User: The target is a SirA family protein from Micrococcales.

Target sequence: MTVDARGLRCPIPVVRLARHVQELAPGDEVVVLASDPAAQWDIPAWARMKGHVCSAAEVTHDPWEVRFVVTVVS

Starting minibinder: SSDSDEEEDLEFAVEFVKDIIKKSEDNEELAKDLAGMAPSFLALFAYIIKSQPDVFDEEQRKKVKEIYDYLTELFKDDPEFQAFIKEIEEN

Backbone model:
């Protein structure tokens, strides 16, 4: 599953990620894409709050965007 | 994205903030996370309060105002946060 939140200002990327994760089961993975630099803080912070596993930020340029992989934990 | 996505995002954003506030009460790391996330949520909420976008009704805007006021009170003693609040309310 991919949550594509590029073009959305924070906090909307983390909000959409959180909405979609509610439908997932432990062990499921979700890729999240964002283009607002604040997502580098928001997404890992949310994962920490929920006890999910969050990958390191994978940043690419031209255009600038960040990719995370979140693994759902019970 | 549809108008229903915007309504769902707003409703969830309010509940999201309430949830992290509750969890942060006994978790210092989450309290730091809340402090880091709060500016972006406040900017969103201030925009909704100021611009009153048509997609949201009066009850939704009231809920936003309530959580906005709660967050600003929660960080009232943080000078960097208070400077940010003055900026978003004045601009």
């Amino acid at each position: 599953m991919t949550v594509d939140a590029r073009g959305l200002r924070c906090p909307i990327p983390v909000v959409r990620l959180a909405r979609h994760v509610q439908e997932l089961a432990p062990g499921d993975e979700v890729v999240v894409l964002a283009s607002d630099p604040a997502a580098q803080w928001d997404i890992p912070a949310w994962a920490r709050m929920k006890g999910h596993v969050c990958s390191a930020a994978e940043v690419t340029h031209d255009p600038w965007e960040v990719r995370f992989v979140v693994t759902v934990v019970s | 994205s549809s108008d229903s996505d915007e309504e769902e995002d707003l409703e969830f954003a309010v509940e999201f903030v309430k949830d992290i506030i509750k969890k942060s009460e006994d978790n210092e790391e989450l309290a730091k996370d809340l402090a880091g996330m709060a500016p972006s949520f406040l900017a969103l909420f201030a925009y909704i309060i100021k611009s009153q976008p048509d997609v949201f009704d009066e009850e939704q805007r009231k809920k936003v105002k309530e959580i906005y006021d709660y967050l600003t009170e929660l960080f009232k003693d943080d000078p960097e946060f208070q400077a940010f609040i003055k900026e978003i309310e004045e601009n």

Model: All structures and effects described here are computed predictions, not measurements.

User: What does Leu30→Trp do in the binder? The leucine rests against the target's Met49.

Model: It is predicted to impair binding. Tryptophan still reaches Met49, but the binder shifts, and its Phe16 loses the target's Val14 and Ala18. The ring may be too bulky here.

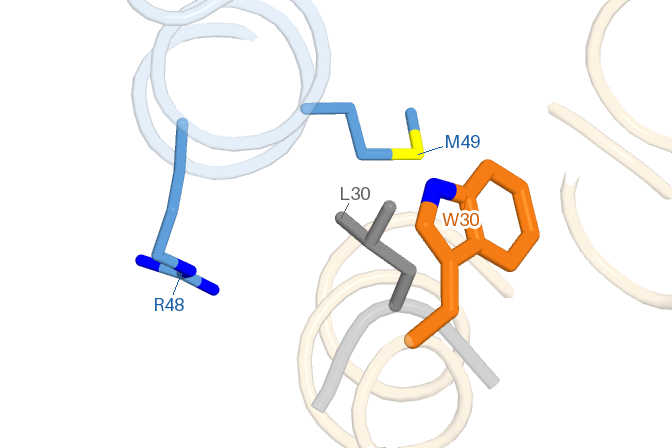
Leu30→Trp near the target's Arg48 and Met49, with the old side chain gray, the new one orange and target residues blue. In every panel, a dashed line is a polar contact in that particular model; the description keeps to bonds found in a majority of the models.

User: And Gly36→Pro, where the glycine has no steady target contact?

Model: Predicted binding is impaired. Proline meets the target's Ala45, while the binder's Asp33 loses it. Lacking a backbone NH, proline probably strains the second helix.

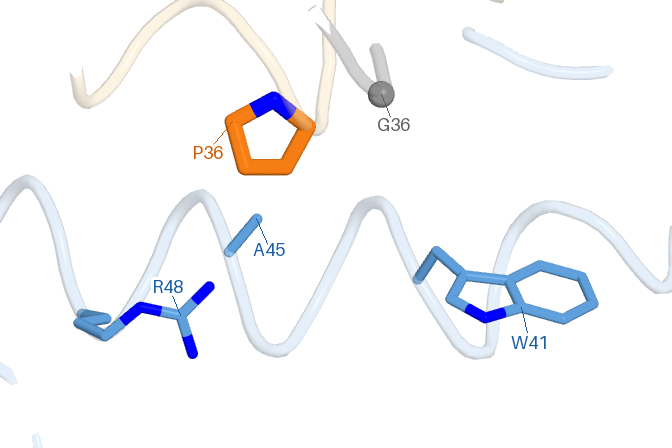
Gly36→Pro beside the target's Trp41, Ala45 and Arg48.

User: What about Phe16→Glu, Leu30→Lys and Tyr70→Lys together? Phe16 touches the target's Val14, Ala18 and Trp46, Leu30 touches Met49, and Tyr70 has no lasting contact.

Model: This mutant is predicted to impair binding. The binder shifts, Glu16 pairs with the target's Lys50, Lys30 only grazes Met49, and Lys70 stays off the target. Losing the aromatic ring from a hydrophobic patch may be costly, though the mutations are not separated here.

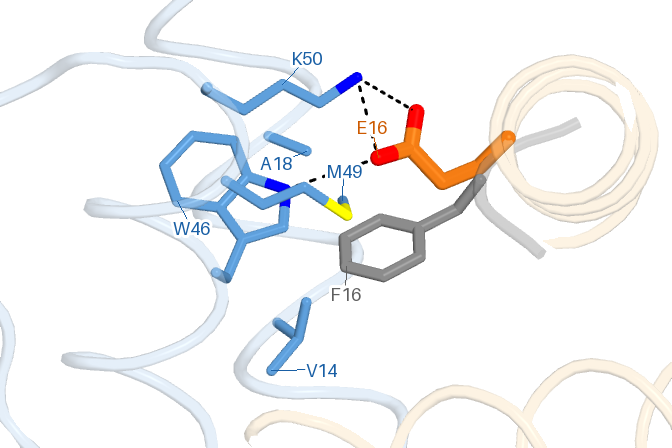
Phe16→Glu with the target's Val14, Ala18, Trp46, Met49 and Lys50.

User: Leu44 lies against the target's Pro11 and Ile12. How does Leu44→Met fare?

Model: Predicted binding is about the same. Methionine keeps both partners, so a similarly sized hydrophobic side chain seems to serve equally well.

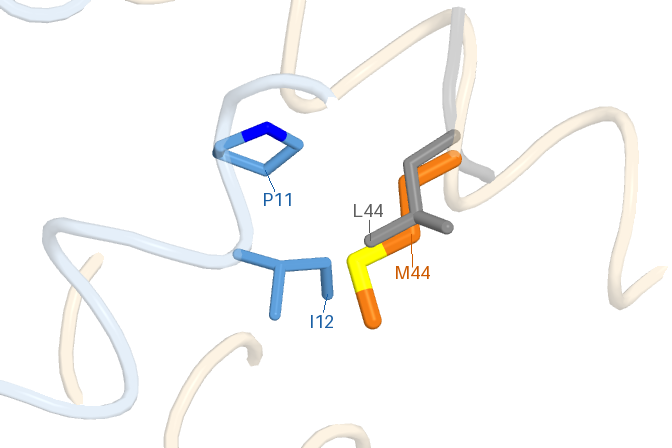
Leu44→Met beside the target's Pro11 and Ile12.

User: What about Ser1→Glu, at the binder's tip, clear of the target?

Model: The prediction is impaired binding. Glu1 makes no steady contact either. Elsewhere the binder's Ala13 loses the target's Val15 and Phe16 loses Ala18, but the contacts do not explain why.

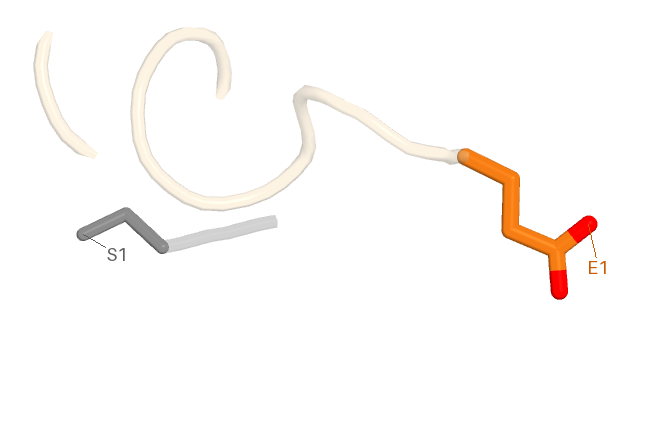
Ser1→Glu, with the old binder laid onto the new pose and no target residue close enough to draw.

User: Take Glu29→Asp, Leu30→Ile and Asp33→Asn. Glu29 has no steady partner, Leu30 touches the target's Met49, and Asp33 touches Ala45 and forms a salt bridge with Arg48.

Model: Together they are predicted to impair binding severely, and the binder cannot be placed reliably. Asparagine lacks the charge that pairs with Arg48, which may contribute.

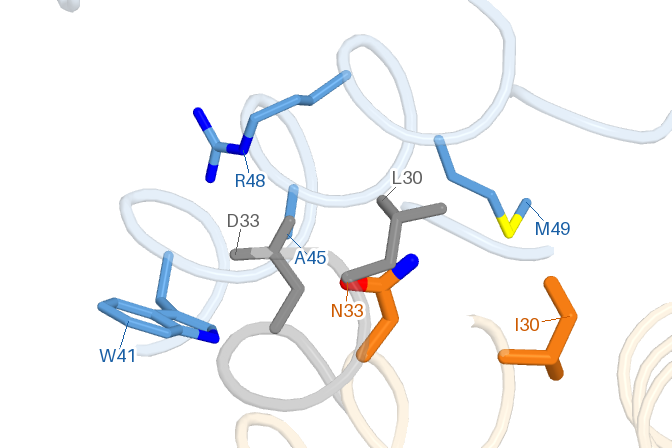
Asp33→Asn and Leu30→Ile, laid onto the parent's pose, near the target's Trp41, Ala45, Arg48 and Met49.

User: And Glu8→Asp, Asp9→Gln and Ile20→Thr? Glu8 pairs with the target's Arg19, Asp9 touches Ile12 and pairs with Arg16 and Arg19, and Ile20 meets Met49.

Model: Predicted binding is greatly impaired, with no dependable binding position. Shortening one acid, neutralizing another and making a hydrophobic contact more polar could each matter.

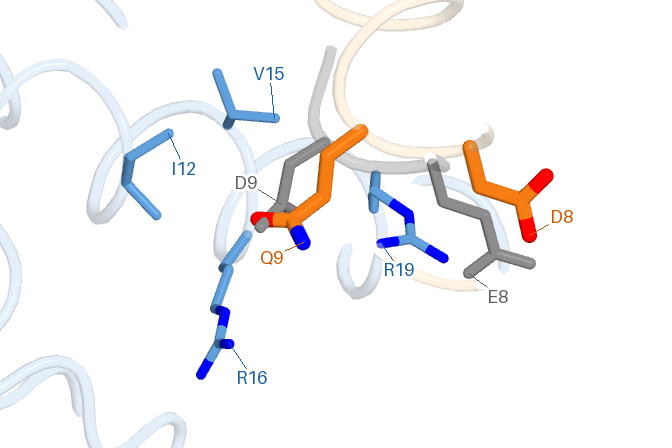
Asp9→Gln and Glu8→Asp with the target's Ile12, Val15, Arg16 and Arg19.

User: What of Asp5→Gln, Phe12→Arg and Asp33→Met? The aspartates pair with the target's Arg19 and Arg48 respectively, and Phe12 covers Val15, Ala18, Arg19 and Gln22.

Model: These are predicted to impair binding heavily, leaving the complex's arrangement uncertain. Removing acids while adding an arginine plausibly suits this arginine-rich surface poorly.

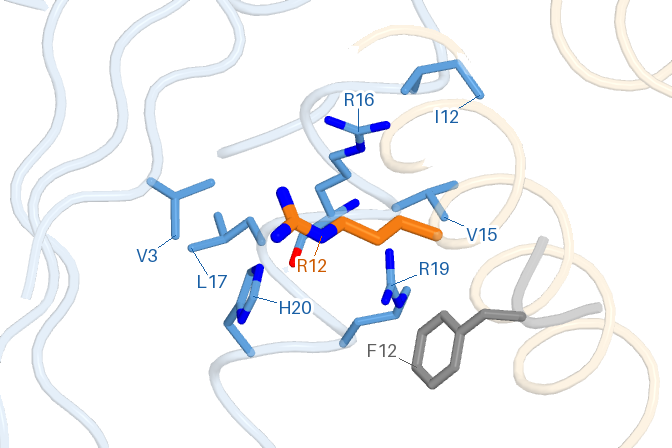
Phe12→Arg, laid onto the parent's pose, near the target's Ile12, Val15, Arg16 and Arg19.

User: What does Leu30→Lys do alone, replacing the leucine against the target's Met49?

Model: It is predicted to improve binding greatly, and this mutant becomes the parent. Lysine keeps the Met49 contact and hydrogen-bonds to that residue's backbone, while the binder's Asp33 also reaches Met49. A slender chain with a polar tip apparently fits well. The earlier mutant containing Lys30 therefore probably suffered from Phe16→Glu, Tyr70→Lys or both.

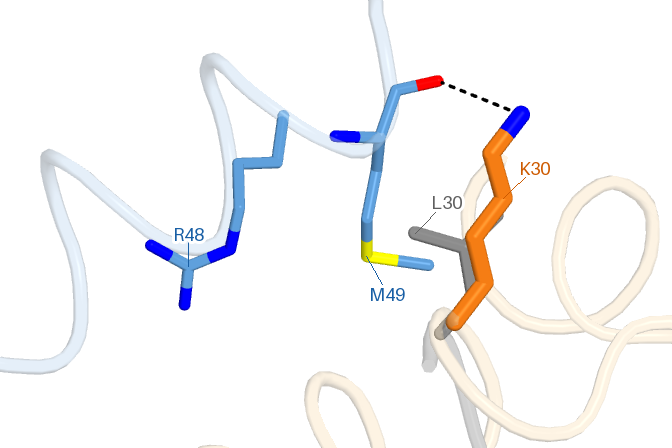
Leu30→Lys beside the target's Arg48 and Met49.

User: How about Ile20→Met, Lys30→Pro and Ser40→Leu? Ile20 and Lys30 both engage the target's Met49, and Ser40 touches Cys10 and Pro11.

Model: Binding is predicted to be sharply impaired. The binder shifts, Met20 and Pro30 lose steady contact, and Leu40 meets the target's Val14 and Asp42 instead. The lost hydrogen bond, a proline within a helix and crowding at position 40 are all possible causes.

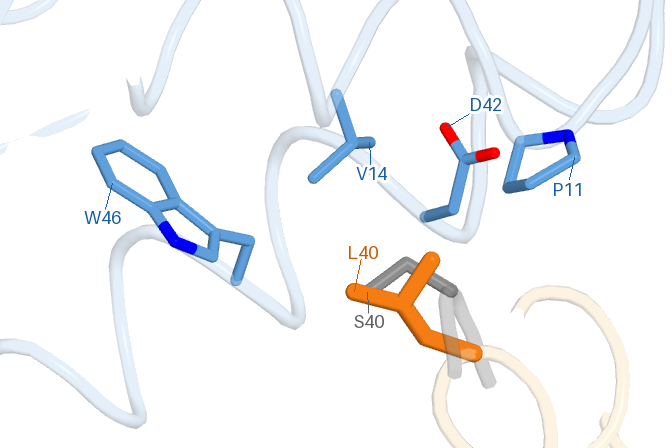
Ser40→Leu near the target's Pro11, Val14, Asp42 and Trp46, with the old binder laid onto the new pose.

User: And Asp5→Asn, Asp33→His and Leu44→Ile? Asp5 pairs with the target's Arg19, Asp33 pairs with Arg48 and touches Ala45 and Met49, and Leu44 touches Pro11.

Model: The combination is predicted to impair binding drastically, and no trustworthy placement emerges. Acids facing arginines are again removed, a likely factor, although the isoleucine cannot be excluded.

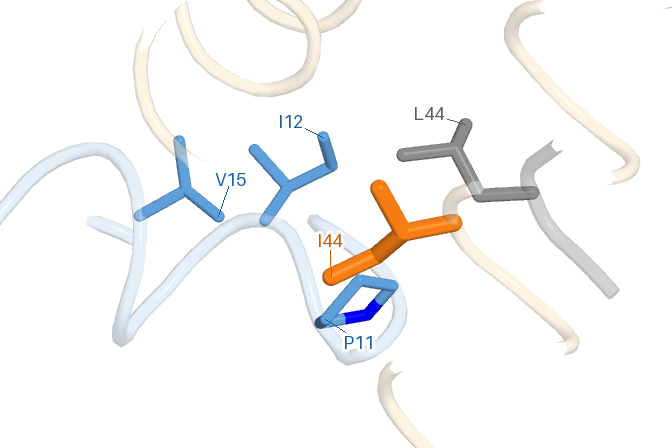
Leu44→Ile, laid onto the parent's pose, near the target's Pro11, Ile12 and Val15.

User: Consider Val14→Ile, Gly36→Ile and Ala43→Ser. Gly36 just brushes the target's Trp41 and Asp42, and the others have no steady contact.

Model: This mutant is predicted to improve binding and becomes the parent. Ile36 sits against the target's Trp41 and Ala45, while Ile14 and Ser43 make no lasting contact. The binder's Asp5 and Asp9 lose their salt bridges to Arg19. Isoleucine may fill a gap without proline's backbone strain, but its contribution is not isolated.

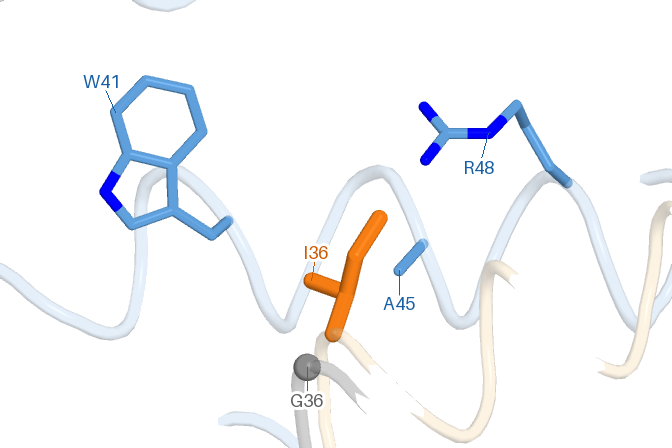
Gly36→Ile beside the target's Trp41, Ala45 and Arg48.

User: Met37 contacts the target's Asp42, Ala45 and Trp46. What happens with Met37→Leu?

Model: Predicted binding hardly changes, so the parent keeps methionine. Leucine reaches the same residues, suggesting that either medium-sized hydrophobic side chain fits.

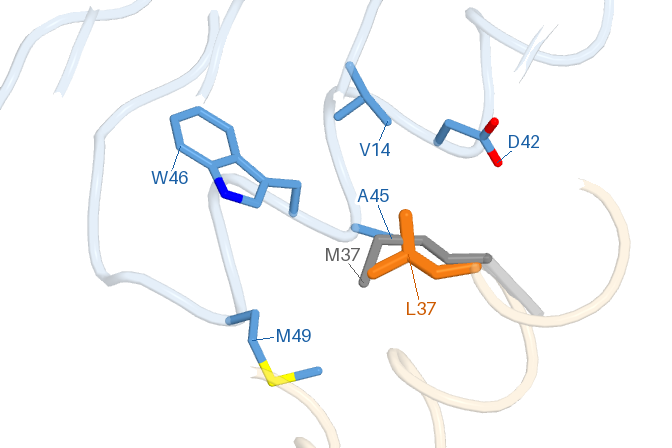
Met37→Leu among the target's Val14, Asp42, Ala45, Trp46 and Met49.

User: What about Phe12→Met, Ser40→Lys and Leu44→Phe? Phe12 rests on the target's Arg19, Ser40 touches Cys10 and Pro11 and hydrogen-bonds to Asp42, and Leu44 touches Pro11.

Model: They are predicted to impair binding. Met12 additionally reaches the target's Val15, Lys40 reaches Ala38 and Phe44 reaches Ile12. However, the hydrogen bond to Asp42 disappears, as does the binder's Glu8 salt bridge to Arg19. Those losses may outweigh the extra packing.

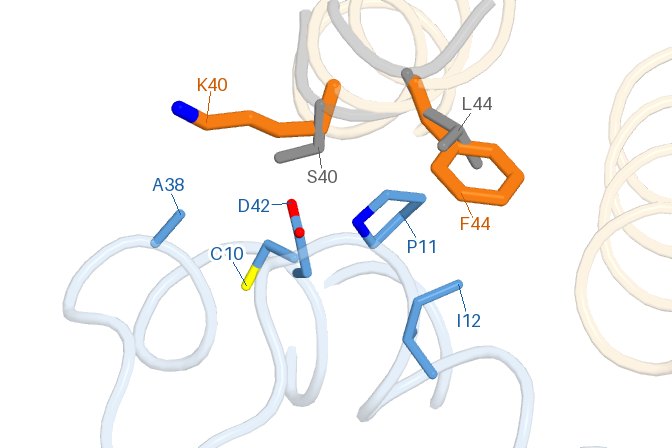
Ser40→Lys and Leu44→Phe with the target's Cys10, Pro11, Ile12, Ala38 and Asp42.

User: And Ser40→Thr, at that same site by the target's Cys10, Pro11 and Asp42?

Model: Binding is predicted to stay much the same, and the parent retains serine. Threonine preserves those contacts, including the hydrogen bond, presumably because it also offers a hydroxyl on a short side chain.

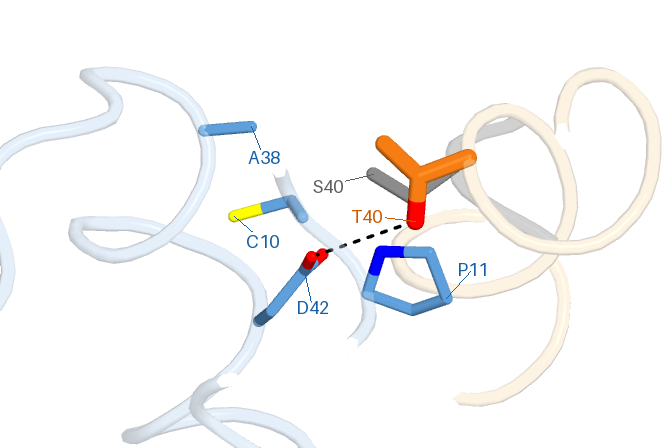
Ser40→Thr beside the target's Cys10, Pro11, Ala38 and Asp42.

User: How do Glu8→Asp, Phe16→Leu and Leu34→Glu fare? Glu8 pairs with the target's Arg19, Phe16 touches Val14, Val15, Ala18 and Trp46, and Leu34 skims Met49.

Model: The prediction is strongly impaired binding. Asp8 touches Arg19 without a salt bridge, Leu16 loses Val14 and Trp46, and Glu34 lies against Arg48. Leucine may underfill the hydrophobic patch, though the other mutations could share responsibility.

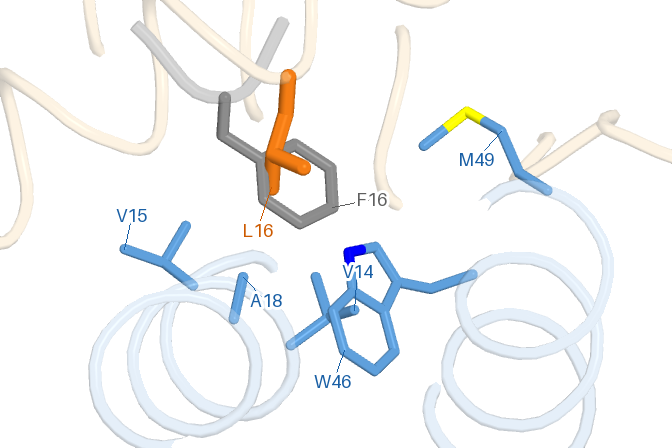
Phe16→Leu with the target's Val14, Val15, Ala18, Trp46 and Met49.

User: And Asp9→Met, Ile20→Val and Met37→Trp? Asp9 touches the target's Ile12 and pairs with Arg16, Ile20 meets Met49, and Met37 contacts Asp42, Ala45 and Trp46.

Model: These are predicted to impair binding severely, with no convincing placement of the binder. A lost charge, a shorter side chain at Met49 or an oversized tryptophan could each contribute.

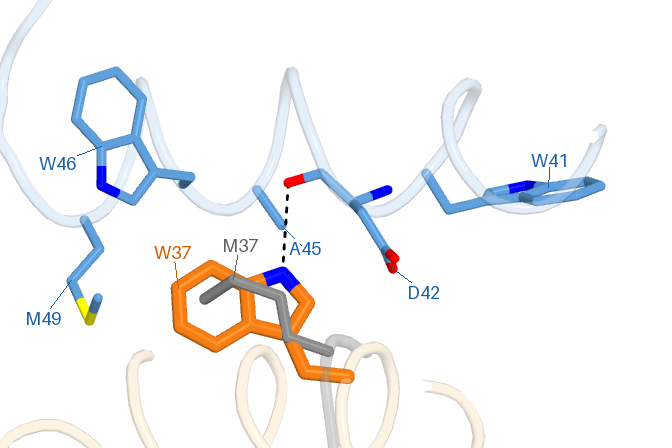
Met37→Trp near the target's Trp41, Asp42, Ala45, Trp46 and Met49.

User: Which design comes out best?

Model: The one carrying Val14→Ile, Leu30→Lys, Gly36→Ile and Ala43→Ser. It is predicted to bind far better than the starting design, with a confidently modelled interface.

Final sequence: SSDSDEEEDLEFAIEFVKDIIKKSEDNEEKAKDLAIMAPSFLSLFAYIIKSQPDVFDEEQRKKVKEIYDYLTELFKDDPEFQAFIKEIEEN

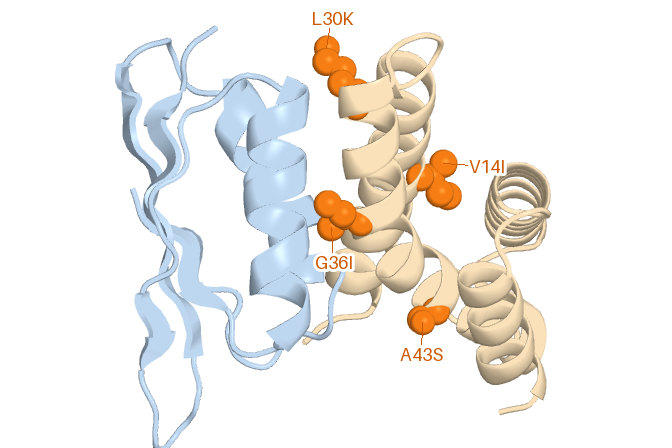
The final complex, with the target pale blue, the binder pale orange and side chains that differ from the start as orange spheres.

User: What does this target want from a binder?

Model: The predictions favor a hydrophobic center bordered by acids. The binder's Phe16 covers the target's Val14, Val15, Ala18 and Trp46, Ile20 meets Met49, Ile36 meets Trp41 and Ala45, and Phe41 meets Pro11 and Val15. Methionine or leucine suits positions 37 and 44. The binder's Glu8, Asp9, Asp19 and Asp33 pair with the target's Arg19, Arg16, Lys50 and Arg48 respectively.

Lysine at position 30, against the target's Met49, gives the clearest predicted gain, although its backbone hydrogen bond is not evident in the final model. Position 40 appears to favor serine or threonine, for bonding to the target's Asp42.

The predictions disfavor tryptophan at 30, glutamate at 1 and proline in the second helix. On weaker evidence, from combined mutations only, they also argue against replacing Phe12 or Phe16, putting long side chains at 40, and removing the acids that face the target's arginines.